Researcher: The target is Immunity protein 50 from Mucilaginibacter, or possibly one domain of it. The site spans helices, neighbouring loops and a little strand, and the binder is a nanobody.

Target sequence: MELGFYILLSVRTPAGFDSYGQYFLGNDRNFADLLFDSFKGREHSGSDLLHIDLMETTGEIPVKIKSISCTLEELTCNIKLIVRGIFRQKNLTEFNGYGQATME

Starting nanobody: QVQLVESGGGVVQPGRSLRLSCAASGFTFSILLMGWYRQAPGKQRELVARINSDGNRTNYADSVKGRFTISRDNSKNTMYLQMNSLKPEDTAVYYCAAEASSSYGFADEHWGQGTQVTVSS

A model of the two together, with the target as the first chain:
């Protein structure tokens, strides 16, 4: 099992929270924090249905580092941030005309 | 080209307040995340506070919680750091940082030049 950080998406059901998506972020704690701190949302309340968690796996058991609630519209914005952040993490400096990045 | 300009630093006595400003210009799209960092002589640069694009989510280093407040005015593209109850250990150069997006690229980190804050009697 690869160690690192991931985003966990979950939803409240009568039986508790069900996870429905994960995005692996790699091992860079600063990247994970920057990404999560950019998300839209708020502190949990009893009426919120959608949760986004920052998780870390350093051993056998994942640990929740940070957590927020969001609306469906906020989730849409946050998923865009996740995808953009992952592309940036892969050290892309620019697109050329065919979507290929250069590193020089 | 994105430019970040800090202002508001200075020399103050312990227990006093300062307000730092960071004006952002030269971007074509939204600034997604802004923050304040500081670096004391002989130490690594450390996070002080971050604020998301809406201004409604903030994060603080434990050493400044309850004393410092980050905010932003998106109509002026300016971020602020209100520093109350200043202590000698707050002495550092304070840097503004921002991540700004483009239509086809990905957000890059941008830094200001820094502003000196010195807390001493």
């Amino acid at each position: 099992m690869e160690l690192g950080f991931y985003i966990l998406l979950s939803v409240r059901t009568p039986a508790g929270f069900d996870s429905y998506g994960q995005y692996f972020l790699g091992n860079d704690r600063n990247f994970a924090d920057l990404l999560f701190d950019s998300f839209k949302g708020r502190e949990h309340s009893g009426s919120d249905l959608l949760h986004i968690d920052l998780m870390e796996t350093t051993g056998e058991i994942p640990v929740k580092i940070k957590s927020i609630s969001c609306t469906l519209e906020e989730l849409t914005c946050n998923i865009k941030l996740i995808v953009r952040g992952i592309f940036r993490q892969k050290n892309l400096t620019e697109f050329n005309g065919y979507g290929q990045a250069t590193m020089e | 080209q994105v430019q970040l300009v800090e202002s508001g630093g200075g020399v103050v006595q312990p227990g006093r307040s300062l307000r730092l400003s960071c004006a952002a210009s030269g971007f074509t799209f939204s600034i997604l995340l802004m923050g304040w960092y500081r670096q004391a002589p002989g130490k690594q640069r450390e996070l002080v506070a971050r604020i998301n694009s809406d201004g409604n989510r903030t994060n603080y280093a434990d050493s400044v919680k309850g004393r410092f407040t980050i905010s932003r005015d998106n109509s002026k593209n300016t971020m602020y750091l209100q520093m109350n109850s200043l202590k000698p250990e707050d002495t550092a150069v304070y840097y503004c940082a921002a991540e700004a997006s483009s239509s086809y690229g990905f957000a890059d980190e941008h830094w200001g030049q820094g502003t000196q804050v010195t807390v001493s009697s």

Modeller: Structures here are computed rather than measured, and every effect on binding is a judgement drawn from how a model rates the predicted interface. Numbering runs sequentially along each chain, not by an antibody scheme. Each round edits the best design so far, the template.

Researcher: The binder's Asn56, in CDR2, hydrogen-bonds to the backbone of target Gly41. Does Asn56→Ser make it a weaker binder in the prediction?

Modeller: Yes, far weaker, and no reliable binding pose emerges. Serine is shorter and may not reach that backbone. Asn56 stays.

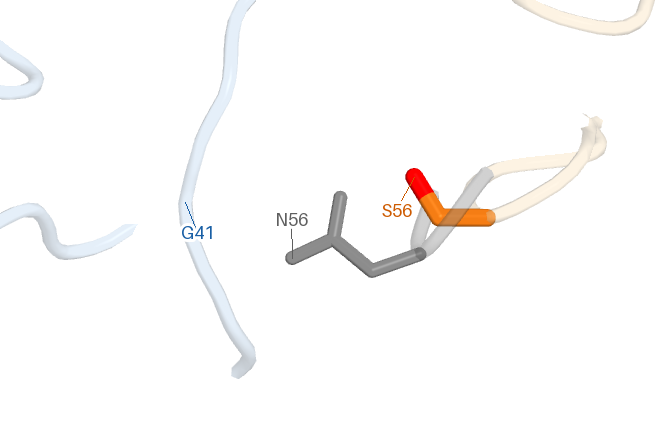
Asn56→Ser beside target Gly41, with the old side chain gray, the new one orange and target residues blue. Dashes in these pictures mark polar contacts in a single prediction; the discussion ignores those that don't recur across predictions.

Researcher: Binder Ser101, in CDR3, only grazes target Arg84. Ser101→Tyr would impair recognition: true?

Modeller: True, predicted recognition suffers. The tyrosine rests against target Leu81 and Arg84, but the nanobody shifts and its Glu99 loses a salt bridge to target Arg88. Making room for the ring may cost more than its contacts return.

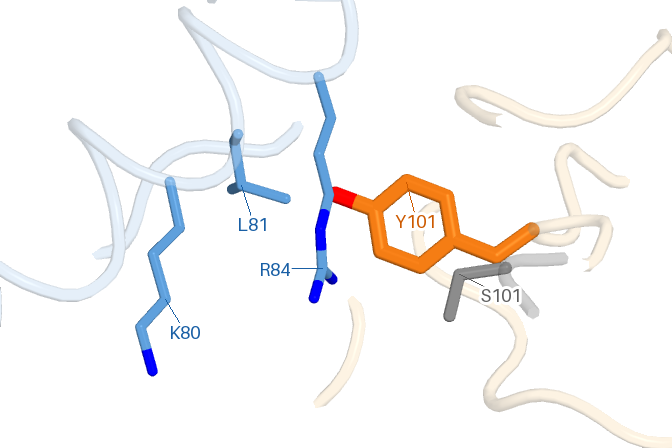
Ser101→Tyr with target Lys80, Leu81 and Arg84.

Researcher: The backbone of binder Ala107, in CDR3, hydrogen-bonds to target Arg88. Is the Ala107→Gly variant expected to bind less or more avidly than the template?

Modeller: About equally, so the template stands. In a shifted pose, glycine only brushes target Arg88, and binder Glu99 loses its salt bridge. Binder Phe106 trades target Phe87 for Leu34, Leu35 and Ser38, which may offset the losses.

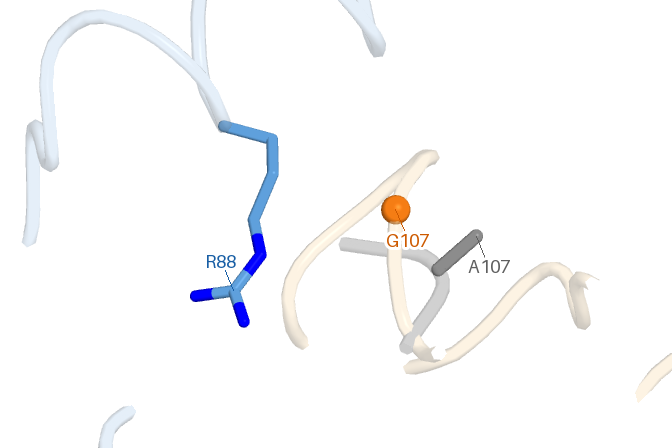
Ala107→Gly near target Arg88, with the old binder overlaid on the new pose.

Researcher: Binder Asn52, in CDR2, lies against target Ser38 and hydrogen-bonds to the backbone of Phe39. Which better describes Asn52→Thr, a stronger binder or a weaker one?

Modeller: A much weaker one, as modelled, with no dependable placement. Threonine branches close to the backbone and lacks the amide, so it probably cannot reproduce that bond.

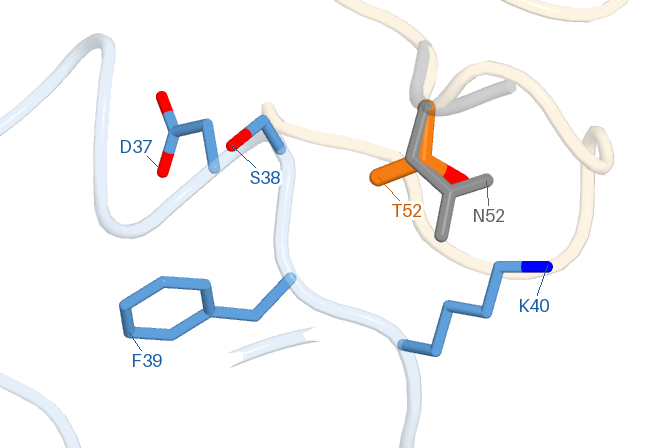
Asn52→Thr overlaid on the earlier pose, with target Asp37, Ser38, Phe39 and Lys40.

Researcher: Binder Arg57, in CDR2, hydrogen-bonds to the target backbone at Phe36, Asp37 and Phe39, and touches Gly41 and Ile68. If the template acquires Arg57→Tyr, which way does binding move?

Modeller: Sharply downward, the prediction says, and the pose becomes uncertain. Arginine can donate hydrogen bonds to several carbonyls where a helix ends, a job tyrosine's lone hydroxyl is unlikely to manage.

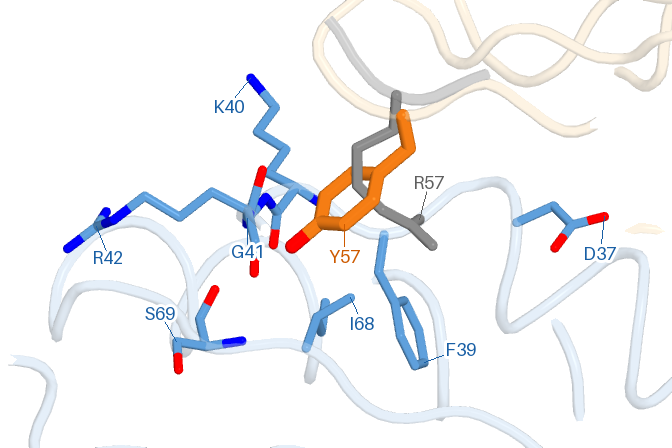
Arg57→Tyr overlaid on the earlier pose, with target residues including Asp37, Phe39, Gly41 and Ile68.

Researcher: Binder Asp54, in CDR2, sits against target Lys40 and forms a salt bridge with it. Does Asp54→Trp weaken binding?

Modeller: Yes, predicted binding falls steeply, with no trustworthy pose. The edit removes the lysine's charge partner and adds a bulky ring; either could be responsible.

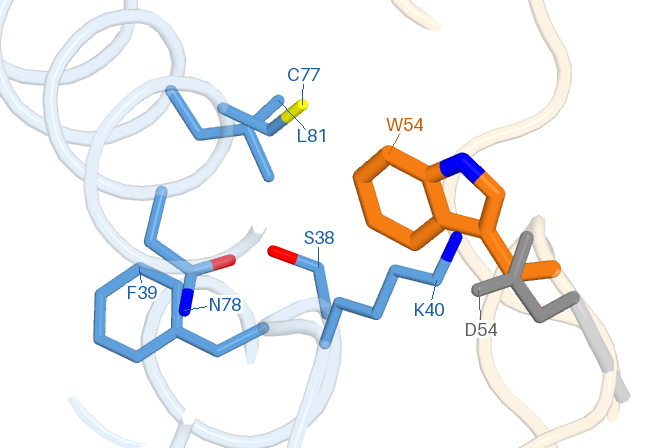
Asp54→Trp with target residues including Lys40, Cys77, Asn78 and Leu81.

Researcher: Binder Leu33, in CDR1, nestles against target Leu34, Asp37 and Ser38. Is it true that Leu33→Phe would impair recognition?

Modeller: True, and severely so in the model, which cannot place the nanobody with confidence. Phenylalanine is also hydrophobic, so the likely trouble is fitting a larger, flat ring against this helix.

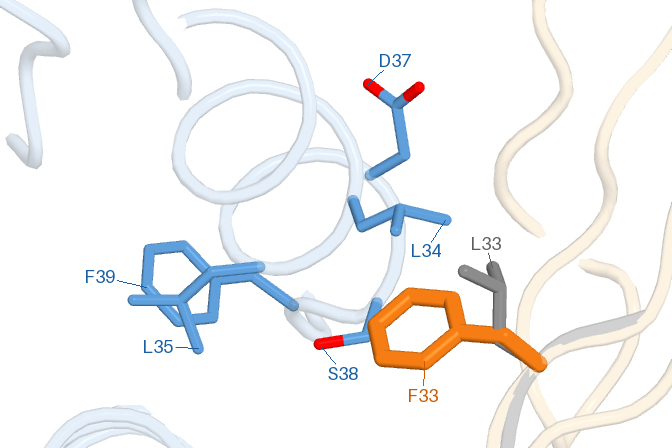
Leu33→Phe overlaid on the earlier pose, with target residues including Leu34, Asp37 and Ser38.

Researcher: Binder Arg50, in CDR2, contacts target Leu34 and Asp37, forming a salt bridge with the latter. Does the Arg50→Phe variant bind less or more avidly?

Modeller: Far less avidly, by prediction, and its contacts are unresolved. A ring might still cover the leucine, but would presumably leave the aspartate without its positive partner.

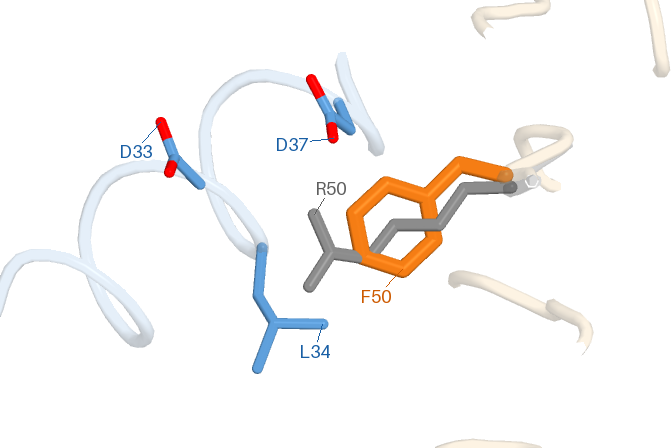
Arg50→Phe overlaid on the earlier pose, with target Asp33, Leu34 and Asp37.

Researcher: Binder Glu99, in CDR3, has that salt bridge to target Arg88. Is the Glu99→Leu variant a stronger binder than the template, or a weaker one?

Modeller: A stronger one in the prediction, and it becomes the template. Leucine only skims target Leu34, the bridge is gone, and binder Asn59 loses contact with target Asp37. These contacts do not explain the gain.

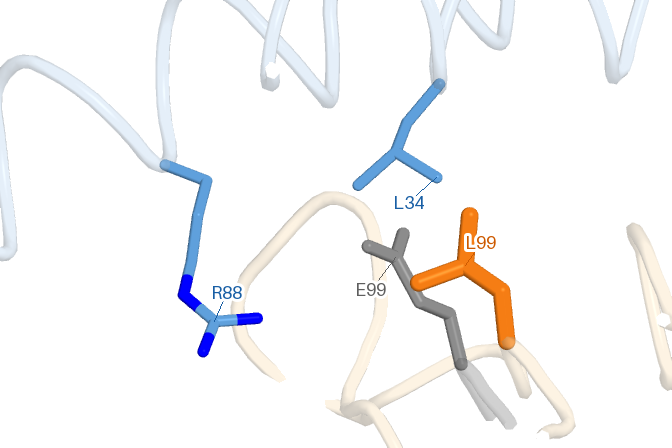
Glu99→Leu with target Leu34 and Arg88.

Researcher: Binder Leu32, in CDR1, leans on target Leu81. Suppose the template takes Leu32→Pro: where does binding go?

Modeller: Upward, as computed, so this edit is carried forward too. Proline keeps the contact with target Leu81 while the pose shifts: binder Ser101 gains a hydrogen bond to target Arg84, and binder Phe106 comes off target Arg88. Proline's restricted backbone may hold CDR1 in a favourable shape.

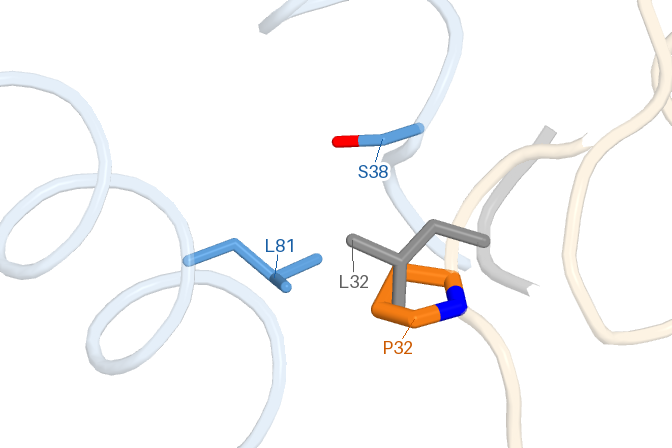
Leu32→Pro with target Ser38 and Leu81.

Researcher: In this template, binder Asn56 still bonds to the backbone of target Gly41. Does Asn56→Ser make a weaker binder this round?

Modeller: Yes, it is predicted weaker, though less drastically than before. Serine hardly reaches target Lys40 and Gly41, again suggesting it is too short. The nanobody shifts, losing the links from its Asp54 to target Lys40 and its Ser101 to target Arg84, while its Phe106 swaps target Phe87 for Leu35.

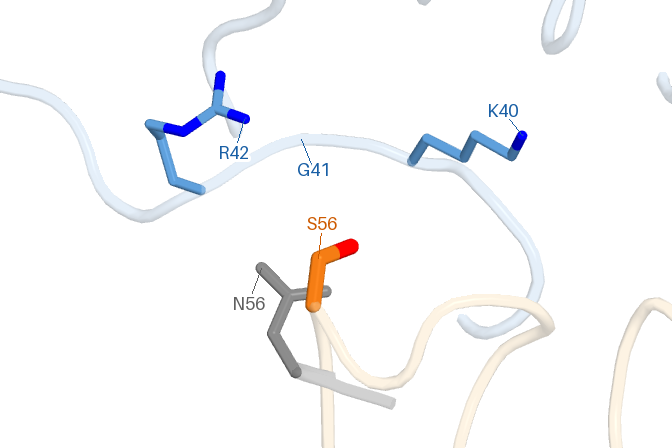
Asn56→Ser with target Lys40, Gly41 and Arg42.

Researcher: Binder Arg57 retains its bonds to the target backbone and now rests on target Phe36 and Ile68. Arg57→Phe would impair recognition: true?

Modeller: True, modelled recognition is badly impaired, and no convincing pose remains. Phenylalanine's side chain cannot donate those hydrogen bonds, and hydrophobic bulk seems no substitute.

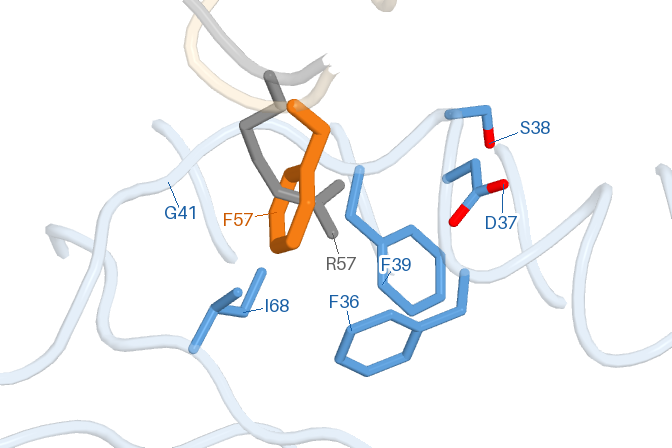
Arg57→Phe overlaid on the earlier pose, with target residues including Phe36, Asp37, Phe39 and Ile68.

Researcher: Binder Asp108, in CDR3, makes only glancing contact with target Arg88. Should the Asp108→Asn variant bind less or more avidly?

Modeller: About as avidly, in the model, so the edit is not kept. Asparagine makes the same faint contact, which suggests the negative charge matters little here.

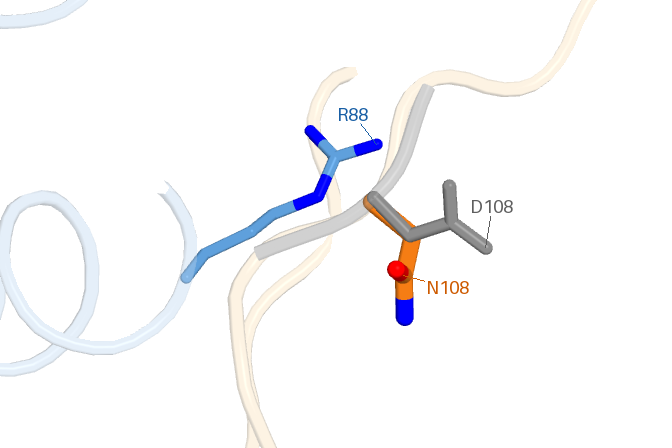
Asp108→Asn near target Arg88, with the old binder overlaid on the new pose.

Researcher: Take binder Arg57, with its bonds to the backbone of target Phe36, Asp37 and Phe39. Does Arg57→Ser give a stronger binder or a weaker one?

Modeller: A far weaker one is predicted, without a settled pose. A small polar residue fares as poorly as the rings, which points to the loss of arginine's reach and hydrogen bonds more than to crowding.

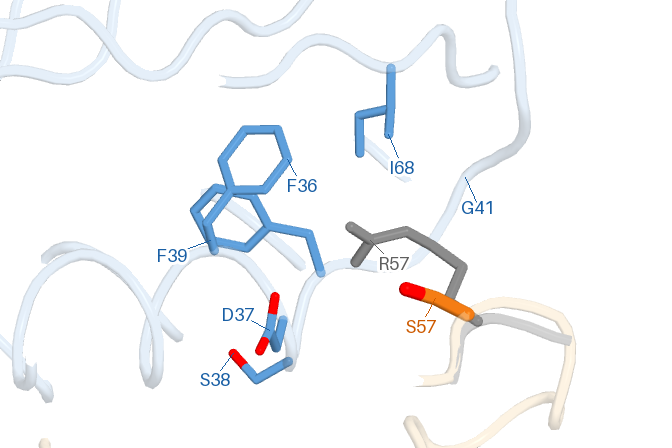
Arg57→Ser overlaid on the earlier pose, with target residues including Phe36, Asp37, Phe39 and Ile68.

Researcher: Binder Glu109, in CDR3, lies along target Ala101, Thr102 and Met103, hydrogen-bonding to the backbone of the latter two. With Glu109→Leu, which way would binding move?

Modeller: Probably nowhere; predicted binding stays about level, and the template is unchanged. Leucine meets target Leu34 in a shifted pose, while binder Arg57 stops packing against target Phe36 and binder Phe106 leaves target Phe87. The new hydrophobic contact may balance the losses.

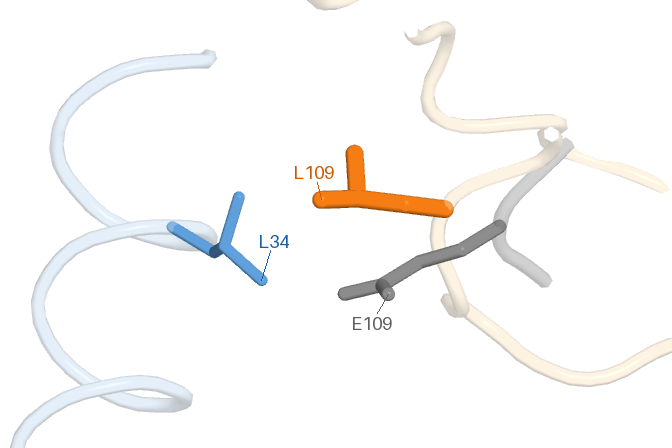
Glu109→Leu near target Leu34, with the old binder overlaid on the new pose.

Researcher: Binder Leu33 now touches target Met103 as well as Leu34, Asp37 and Ser38. Does Leu33→His weaken binding?

Modeller: Yes, greatly, according to the prediction, which offers no firm pose. Both a polar ring and a nonpolar one do poorly here, so leucine's shape probably matters.

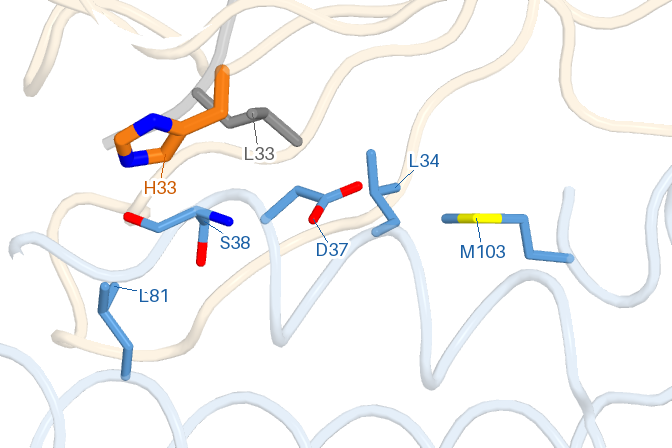
Leu33→His with target Leu34, Asp37, Ser38, Leu81 and Met103.

Researcher: Which design comes out best overall?

Modeller: The one carrying Glu99→Leu and Leu32→Pro. Its predicted binding is far better than the starting design's, though confidence in the interface is only moderate.

Final nanobody: QVQLVESGGGVVQPGRSLRLSCAASGFTFSIPLMGWYRQAPGKQRELVARINSDGNRTNYADSVKGRFTISRDNSKNTMYLQMNSLKPEDTAVYYCAALASSSYGFADEHWGQGTQVTVSS

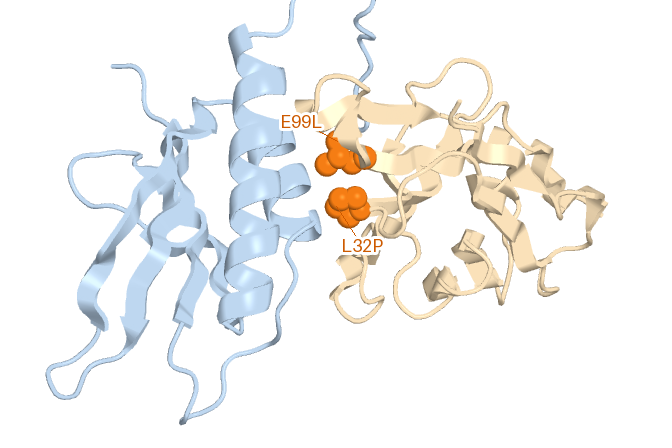
The whole final complex, target pale blue and binder pale orange, with binder Pro32 and Leu99 as orange spheres.

Researcher: What does this target want from a binder?

Modeller: The predictions favor a polar CDR2 matched to the end of a target helix and the loop after it. Binder Arg50 and Asp54 pair with target Asp37 and Lys40, while binder Asn52, Asn56 and Arg57 hydrogen-bond to the target backbone. In CDR1, they favor leucine at 33 against that helix and proline at 32 on target Leu81.

CDR3 looks more forgiving. Leucine is preferred to glutamate at binder position 99 despite the lost salt bridge, and the edits at 107, 108 and 109 change little. Small, polar Ser101 suits target Arg84. The predictions argue against rings at binder positions 33, 50, 54, 57 and 101, and against shortening the side chains that reach the target's backbone.